The target is heme oxygenase from Alphaproteobacteria.

Target sequence: MQLLKNQYEKIVDEICDLRWPALTREELLAIAHAYYYFSVQFCETVEIACRRFPDDRNLQELRNGECMTDNLSPYPGIAAAGEKMNHDEFMRRVVAMSQRSQDDGRRIDELGQAYLAAARRIDPDVRVASLPTYEDGGLARVFTAVLDARDWDDPALAAFHHFLVGHVRLDSNPDMGHGALCRHLVPDDRIVPLWQAFRDLLAGAAPRLAR

Starting minibinder: MREYSPEEEREMDALLEEGLERYQRVLDRAGPRARKAREELDEIRDALRRGKRFLMFAYFAVSYQRLRDKLPDDPELERELDEIFYGLGEVLAR

This is the structural model for those sequences.
Amino acid sequence: MQLLKNQYEKIVDEICDLRWPALTREELLAIAHAYYYFSVQFCETVEIACRRFPDDRNLQELRNGECMTDNLSPYPGIAAAGEKMNHDEFMRRVVAMSQRSQDDGRRIDELGQAYLAAARRIDPDVRVASLPTYEDGGLARVFTAVLDARDWDDPALAAFHHFLVGHVRLDSNPDMGHGALCRHLVPDDRIVPLWQAFRDLLAGAAPRLAR
Amino acid sequence: MREYSPEEEREMDALLEEGLERYQRVLDRAGPRARKAREELDEIRDALRRGKRFLMFAYFAVSYQRLRDKLPDDPELERELDEIFYGLGEVLAR
């Protein structure tokens, strides 16, 4: 028997059903750039969660896997062996490797800043409650869908591929997977705007996804 | 992507092939735990033969990380795998 699907899960379905295999290399580079802004929002949210619940050992372990971590190191040109960084810094370095026009880069920066502004207007308690929706399956589904894209033959895209696969690998660990670390947090229907903003960011970066 | 002269491409491809041959030898020494990585190497080599050097490296990185996760108690093997990974990356950064 299928239970009723949460509203955010319908948005996850929508993102996963986009035309990822049809993306060009340039469109996939735009997606990598847009995803950097999601990674910034996510790292902020993990920090907020740890400040709100300073004695929460599961959230401390989540932070250890996302912030000041070497779990994506080494990667040539981005991370030395043992080098610790936030996952959003890894993505910043991925984006810095890409050679896209200044106009396209500026366009994605504007979309990304609008995304961050939207997320930052949301109540911090609602942002923290969004963590299990990302980590208990939502992002793994999105990453799997993005990995259906075909043209990764670019230095930045190879690094982005590493990031996506690394995240799926890290999240599959039953003891240290990010979903397990967030399951005590109860999702709030007020998180739907966060997922809508993320969908809009991706679709804005590569408009052909929705065609 | 940076354009390479035909001579630069030949040199790059020779160095990349050397790195993949070294990986093959490590996989042969690693025994049954490297079976999946040995299967994956055919696709890695195919990407290089098609001239898709960064695709080859993306596939290599997945295979390398998966193998490294399975061999946590062999620091010498880990060091050799890391040397191959960094070596391939340095060629591609030229």
């Amino acid at each position: 028997m299928q239970l009723l699907k949460n509203q955010y899960e319908k948005i996850v379905d929508e993102i996963c059903d986009l035309r990822w295999p049809a993306l060009t290399r340039e469109e996939l580079l735009a997606i990598a750039h847009a995803y950097y802004y999601f990674s910034v929002q996510f790292c902020e949210t993990v920090e907020i969660a740890c400040r709100r619940f300073p004695d929460d050992r599961n959230l401390q372990e989540l932070r250890n896997g996302e912030c000041m971590t070497d779990n994506l190191s080494p990667y040539p040109g981005i991370a030395a062996a043992g080098e610790k960084m936030n996952h959003d810094e890894f993505m910043r370095r991925v984006v810095a490797m890409s050679q896209r026009s200044q106009d396209d880069g500026r366009r994605i920066d504007e979309l990304g800043q609008a995304y961050l502004a939207a997320a930052r207007r949301i109540d911090p308690d609602v942002r923290v409650a969004s963590l299990p929706t990302y980590e208990d399956g939502g992002l793994a589904r999105v990453f799997t869908a993005v990995l259906d894209a075909r043209d990764w033959d670019d230095p930045a895209l190879a690094a982005f591929h590493h990031f996506l696969v690394g995240h799926v690998r890290l999240d599959s660990n039953p003891d240290m997977g990010h979903g397990a670390l967030c399951r005590h947090l109860v999702p709030d229907d007020r998180i739907v705007p966060l997922w809508q903003a993320f969908r809009d960011l991706l679709a804005g970066a590569a408009p052909r996804l929705a065609r | 992507m940076r354009e390479y002269s035909p001579e630069e491409e030949r040199e790059m491809d020779a160095l990349l092939e050397e790195g993949l041959e070294r990986y093959q030898r490590v996989l042969d020494r690693a025994g049954p735990r490297a079976r999946k990585a040995r299967e994956e190497l055919d696709e890695i080599r195919d990407a290089l033969r098609r001239g898709k050097r960064f695709l080859m490296f993306a596939y290599f990185a997945v295979s390398y990380q998966r193998l490294r996760d399975k061999l946590p108690d062999d620091p010498e093997l880990e060091r050799e795998l890391d040397e191959i990974f960094y070596g391939l990356g340095e060629v591609l950064a030229r």

All structures and binding effects described here are computed, not measured.

What does p.Phe54Arg + p.Val62Leu do to the starting binder, our first template? In binder helix 3, Phe54 lies against the target's Asp153, Asp154 and Pro155, and Val62 meets target Val165. The pair ranks far worse and is dropped. No reliable placement emerges, so contacts cannot explain the result.

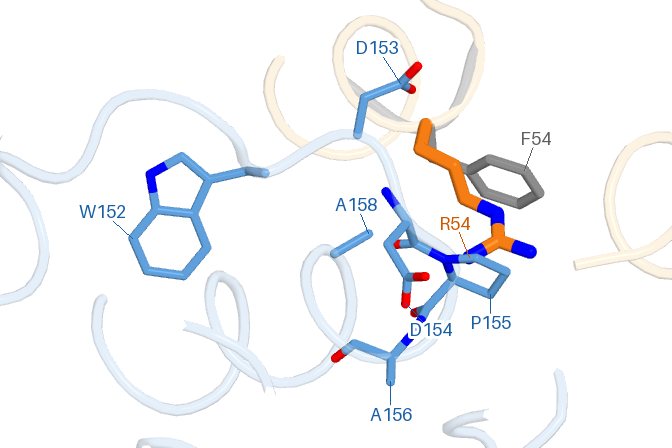
p.Phe54Arg overlaid on the earlier pose near target Asp153 and Pro155, with the old side chain gray, the new orange and target residues blue. The close-ups each come from a single predicted structure, whose polar contacts are dashed; only those that persist from model to model count as bonds in the text.

How does p.Met1Phe + p.Phe54Trp fare? The binder's terminal Met1 touches target Asp153 and Asp154, as Phe54 does. The modelled interaction gets stronger, making this the template. Phe1 only grazes target Gln99, while Trp54 keeps its predecessor's contacts, including a backbone hydrogen bond to target Asp153. The larger ring may cover this loop better, though neither change is tested alone.

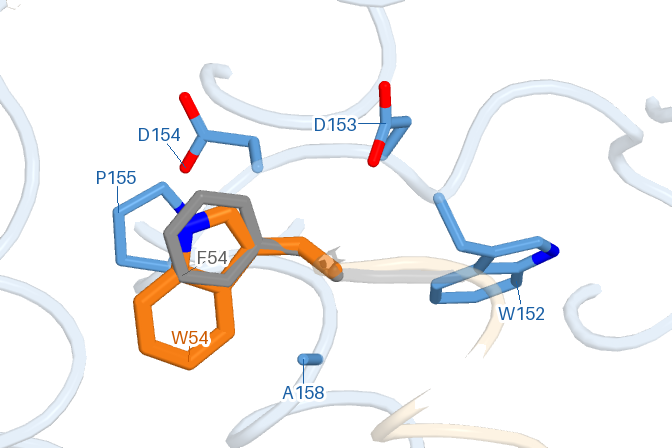
p.Phe54Trp beside target Asp153, Asp154 and Pro155.

What follows from p.Ala58Thr + p.Ala93Gln? Binder Ala58 rests against target Ala158 and His161; Ala93, in helix 4, has no steady partner. This design is superior by the score and becomes the template. Thr58 retains the His161 contact, and Gln93 hydrogen-bonds to the backbone of target Pro76. That added bond may help, although binder Val62 loses touch with target Val165.

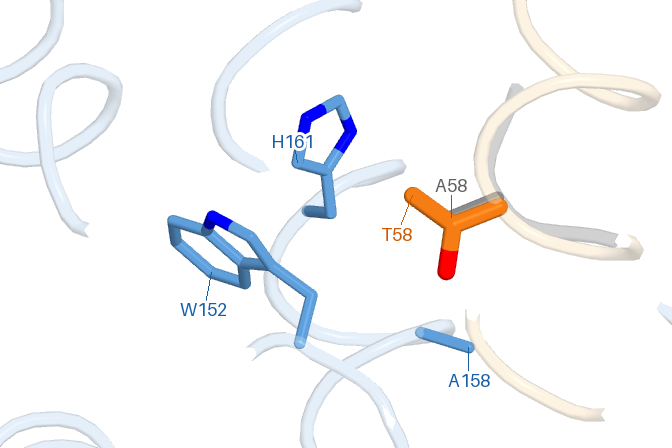
p.Ala58Thr near target Ala158 and His161.

What about p.Leu55Pro + p.Lys70Phe? In helix 3, binder Leu55 bonds through its backbone to target Asp153, while Lys70 makes no lasting contact. The variant ranks worse and is set aside. Phe70 finds no partner, and binder residues 54 and 55 both lose their hydrogen bonds to Asp153. Proline has no amide hydrogen to donate, a likely cause.

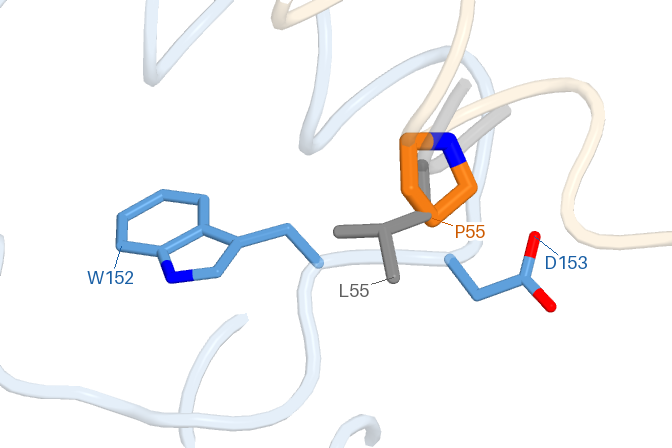
p.Leu55Pro beside target Trp152 and Asp153.

Where does p.Trp54His + p.Asp69Asn lead? Binder Trp54 covers target Asp153 to Pro155, and Asp69, further along helix 3, forms a salt bridge with target Arg169. The modelled interaction gets much weaker, so the template stays. His54 keeps the same partners, but neutral Asn69 merely brushes Arg169. The smaller ring, the lost charge or both could be responsible.

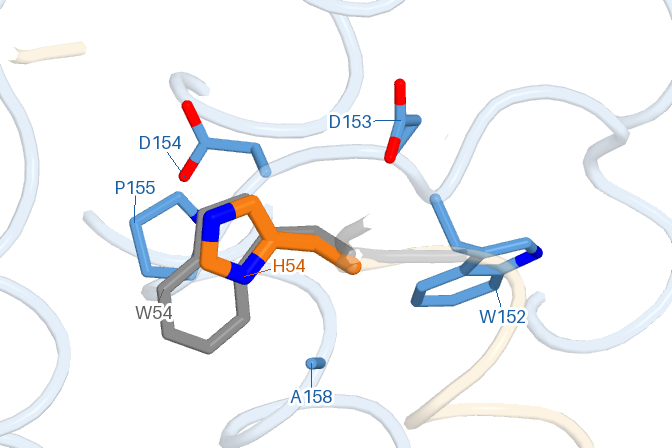
p.Trp54His beside target Asp153, Asp154 and Pro155.

How does the binder respond to p.Lys52Leu + p.Leu55Arg? Its loop residue Lys52 sits near the like-charged target Arg25 and, along with Leu55, touches target Asp153. The result is far inferior by the score and is discarded. Both replacements still meet Asp153, and Arg55 keeps the backbone bond without forming a salt bridge. These contacts leave the drop unexplained.

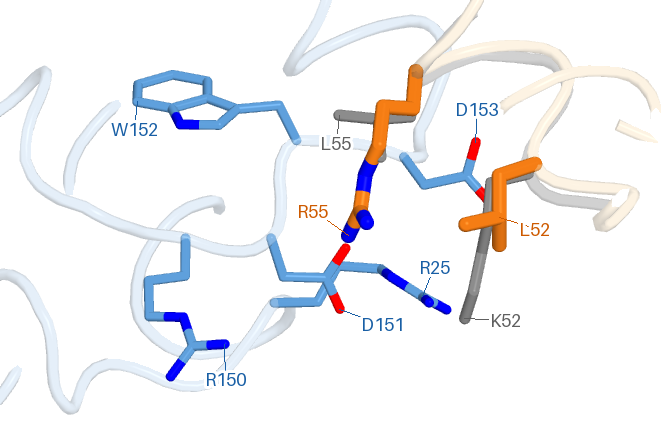
p.Lys52Leu + p.Leu55Arg with target Arg25 and Asp153.

What happens in helix 4 with p.Phe85Trp + p.Tyr86Met? Binder Phe85 leans on target Tyr75 and Pro76; Tyr86 touches target Pro74 and Pro76 and hydrogen-bonds to the backbone of Ala79 and Ala81. The ranking is about the same, and the template remains. Met86 keeps the proline contacts but loses the bonds, while Trp85 gains one to the Pro74 backbone, perhaps compensating.

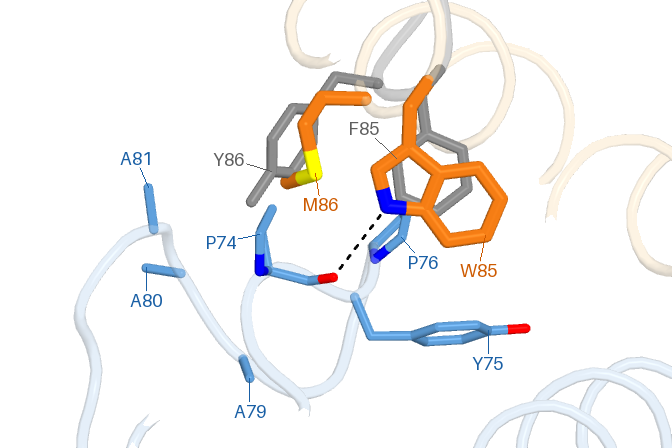
p.Phe85Trp + p.Tyr86Met along target Pro74 to Ala81.

And p.Trp54Met + p.Tyr86Met? The outgoing binder rings face the target's Asp153 and Pro74 loops, respectively. This combination ranks worse and is not kept. Both methionines still touch their loops without hydrogen-bonding, and binder Lys52 and Leu55 lose side-chain contact with target Asp153. Since Met86 was tolerated in the previous pairing, losing Trp54 is the likelier cause.

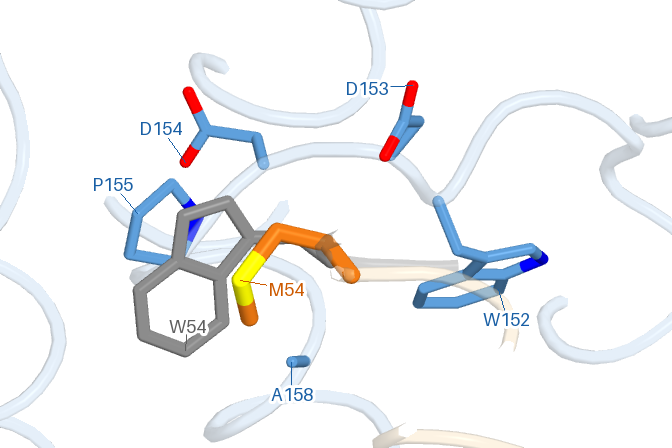
p.Trp54Met beside target Asp153, Asp154 and Pro155.

What comes of p.Phe1Met + p.Gln65Tyr? In this template, binder Phe1 touches target Pro155, and Gln65 in helix 3 lies against target Arg169. The modelled interaction gets stronger, and both changes carry forward. Met1 just skims target Gln99, whereas Tyr65 hydrogen-bonds to the backbone of target Ser73 and Pro74 and rests on Pro74 and His162. A ring tipped with a hydroxyl plausibly suits this site, though the trial does not isolate it.

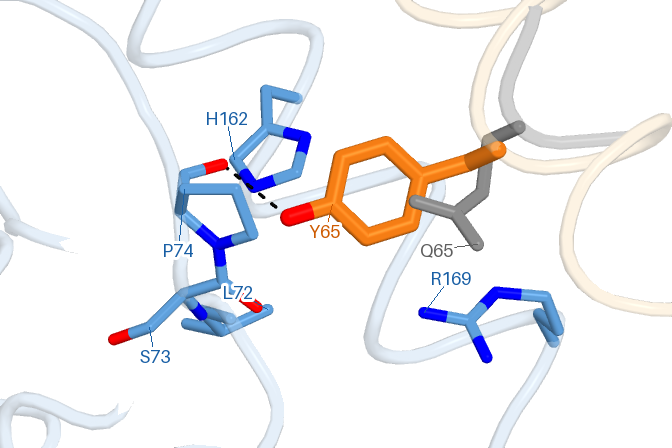
p.Gln65Tyr among target Ser73, Pro74, His162 and Arg169.

What is the effect of p.Leu55Tyr + p.Phe85Ile? Binder Leu55 meets target Asp153, and Phe85 now spans target Pro74, Tyr75 and Pro76. The design ranks far worse and is dropped. Tyr55 adds contact with target Trp152 and a bond to the Arg150 backbone, but Ile85 reaches only Pro76. Losing a broad aromatic face may outweigh those additions.

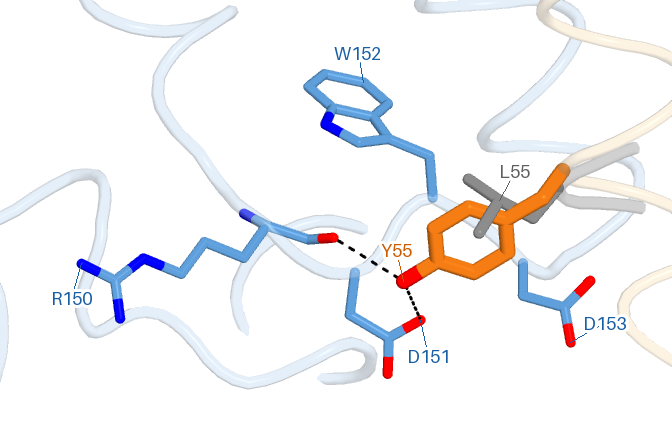
p.Leu55Tyr near target Arg150, Trp152 and Asp153.

How does p.Phe57Tyr + p.Thr58Gln compare? In helix 3, binder Phe57 sits against target Tyr75 and Pro76, and Thr58 against target Ala158 and His161. By the score it is far inferior, leaving the template in place. Those contacts persist, and Gln58 even hydrogen-bonds to His161. Crowding or burial of polar groups is possible, but the contacts show no cause.

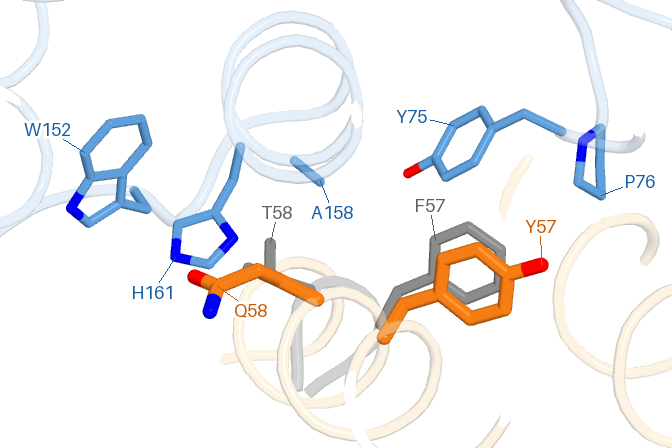
p.Phe57Tyr + p.Thr58Gln with target Tyr75, Pro76, Ala158 and His161.

What does p.Lys52Arg + p.Gln93Glu bring? Binder Lys52 touches target Asp153, and Gln93 bonds to the backbone of target Pro76. The modelled interaction gets weaker, and neither change is kept. Arg52 forms salt bridges with target Asp151 and Asp153, while Glu93 bonds to the backbone of target Gly77 instead. Exposed salt bridges may add little, and charged glutamate cannot donate a hydrogen bond as glutamine can.

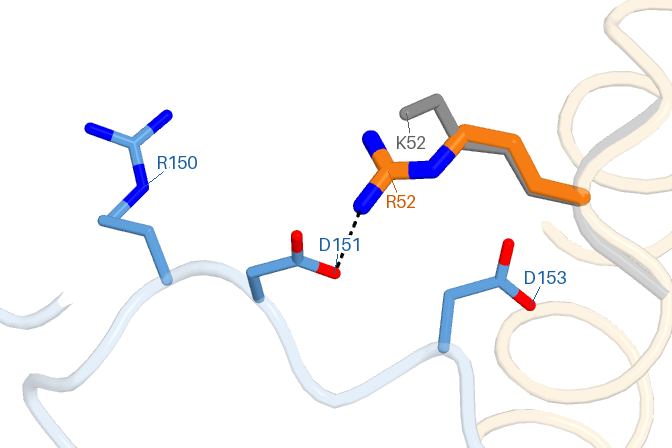
p.Lys52Arg near target Asp151 and Asp153.

Where does p.Met1Asn + p.Tyr86Leu land? Binder Met1 hardly reaches target Gln99; Tyr86 has its proline contacts and bonds to target Ala79 and Ala81. It ranks about level, so the template stands. Asn1 bonds through its backbone to Gln99, and Leu86 keeps only the proline contacts. As with Met86, nonpolar contact seems to be what matters most here.

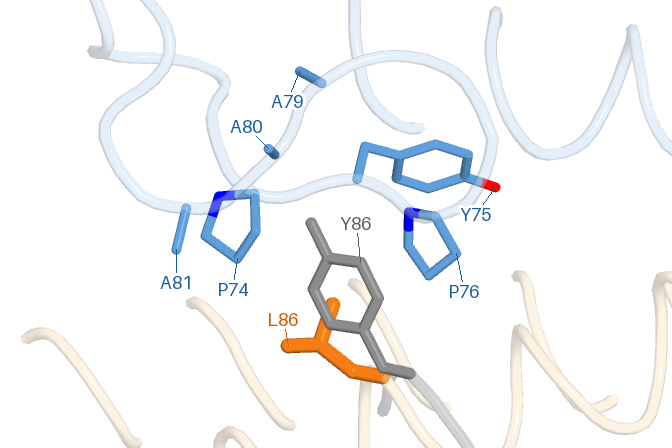
p.Tyr86Leu near target Pro74, Pro76, Ala79 and Ala81.

What results from p.Trp54Phe + p.Asp69Trp? Binder Trp54 lies over the target's Asp153 loop, and Asp69 pairs with target Arg169. The variant ranks far worse and is discarded, with no dependable binding arrangement predicted. Phe54 held a position in the starting design, so suspicion falls more on bulky Trp69.

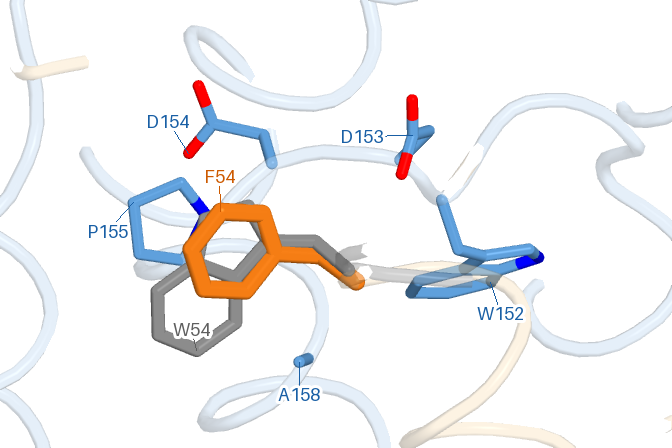
p.Trp54Phe beside target Asp153, Asp154 and Pro155.

How about p.Phe57Met + p.Asp69Asn? Binder Phe57 contacts target Tyr75 and Pro76, and Asp69 supplies the salt bridge. The modelled interaction is essentially unchanged, and the template is retained. Met57 touches only Pro76, and Asn69 scarcely meets target Arg169. The bridge thus appears dispensable, which points to His54 in the earlier trial with Asn69.

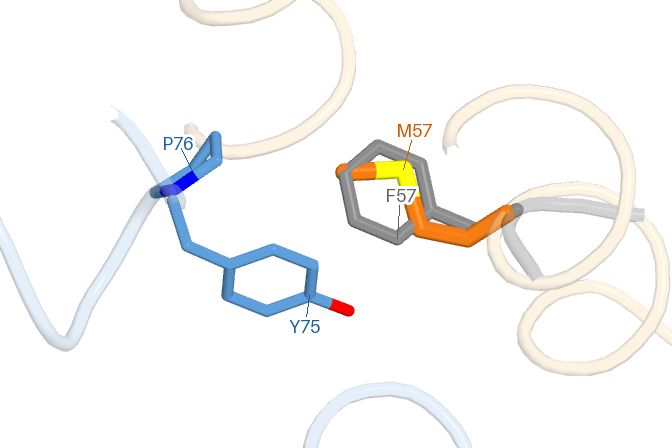
p.Phe57Met beside target Tyr75 and Pro76.

What does p.Phe57Glu + p.Tyr65Ser do? Both binder rings rest on the target loop from Ser73 to Pro76, with Tyr65 also reaching target His162. The pair is far inferior by the score and is dropped. The binder cannot be placed with confidence, perhaps because a charge now faces a nonpolar patch and serine is too short to replace tyrosine.

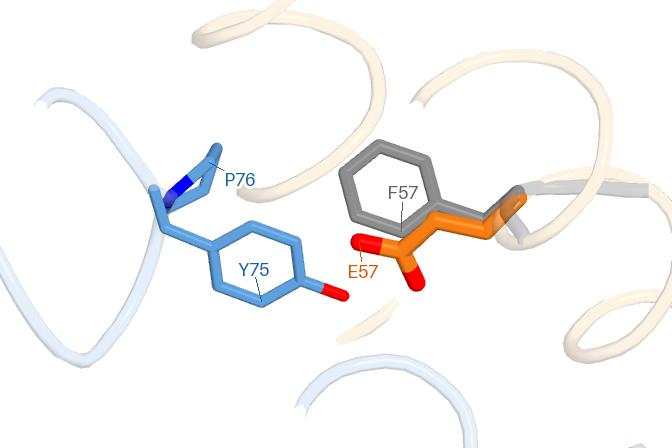
p.Phe57Glu overlaid on the earlier pose beside target Tyr75 and Pro76.

The best design overall carries p.Phe54Trp + p.Ala58Thr + p.Gln65Tyr + p.Ala93Gln. It ranks far better than the start, and its interface is confidently predicted.

Final sequence: MREYSPEEEREMDALLEEGLERYQRVLDRAGPRARKAREELDEIRDALRRGKRWLMFTYFAVSYYRLRDKLPDDPELERELDEIFYGLGEVLQR

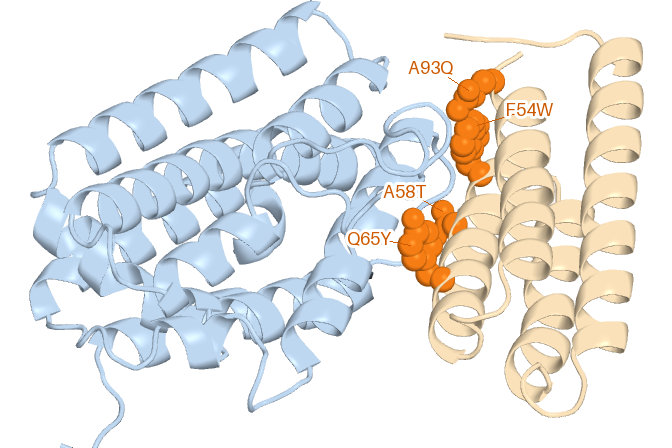
The final complex, with the target pale blue, the binder pale orange and side chains that differ from the start as orange spheres.

The predictions favor a binder that holds two target loops and the helix beside them, although paired changes make individual preferences tentative. At target Asp153 to Pro155, they favor tryptophan at binder position 54, leucine at 55 and intact backbone hydrogen bonds from 53 to 55. Along the target helix, compact Thr58 and Val62 meet Ala158, His161 and Val165; Asp69 pairs with Arg169 but seems optional.

At target Ser73 to Pro76, the predictions favor binder Tyr65, an aromatic at 85, a nonpolar residue at 57, hydrophobic bulk at 86 and neutral Gln93. They argue against proline at 55, smaller residues at 54, polar groups at 57 and extra bulk at 58 or 69. Additional hydrogen bonds or salt bridges do not by themselves ensure stronger predicted binding.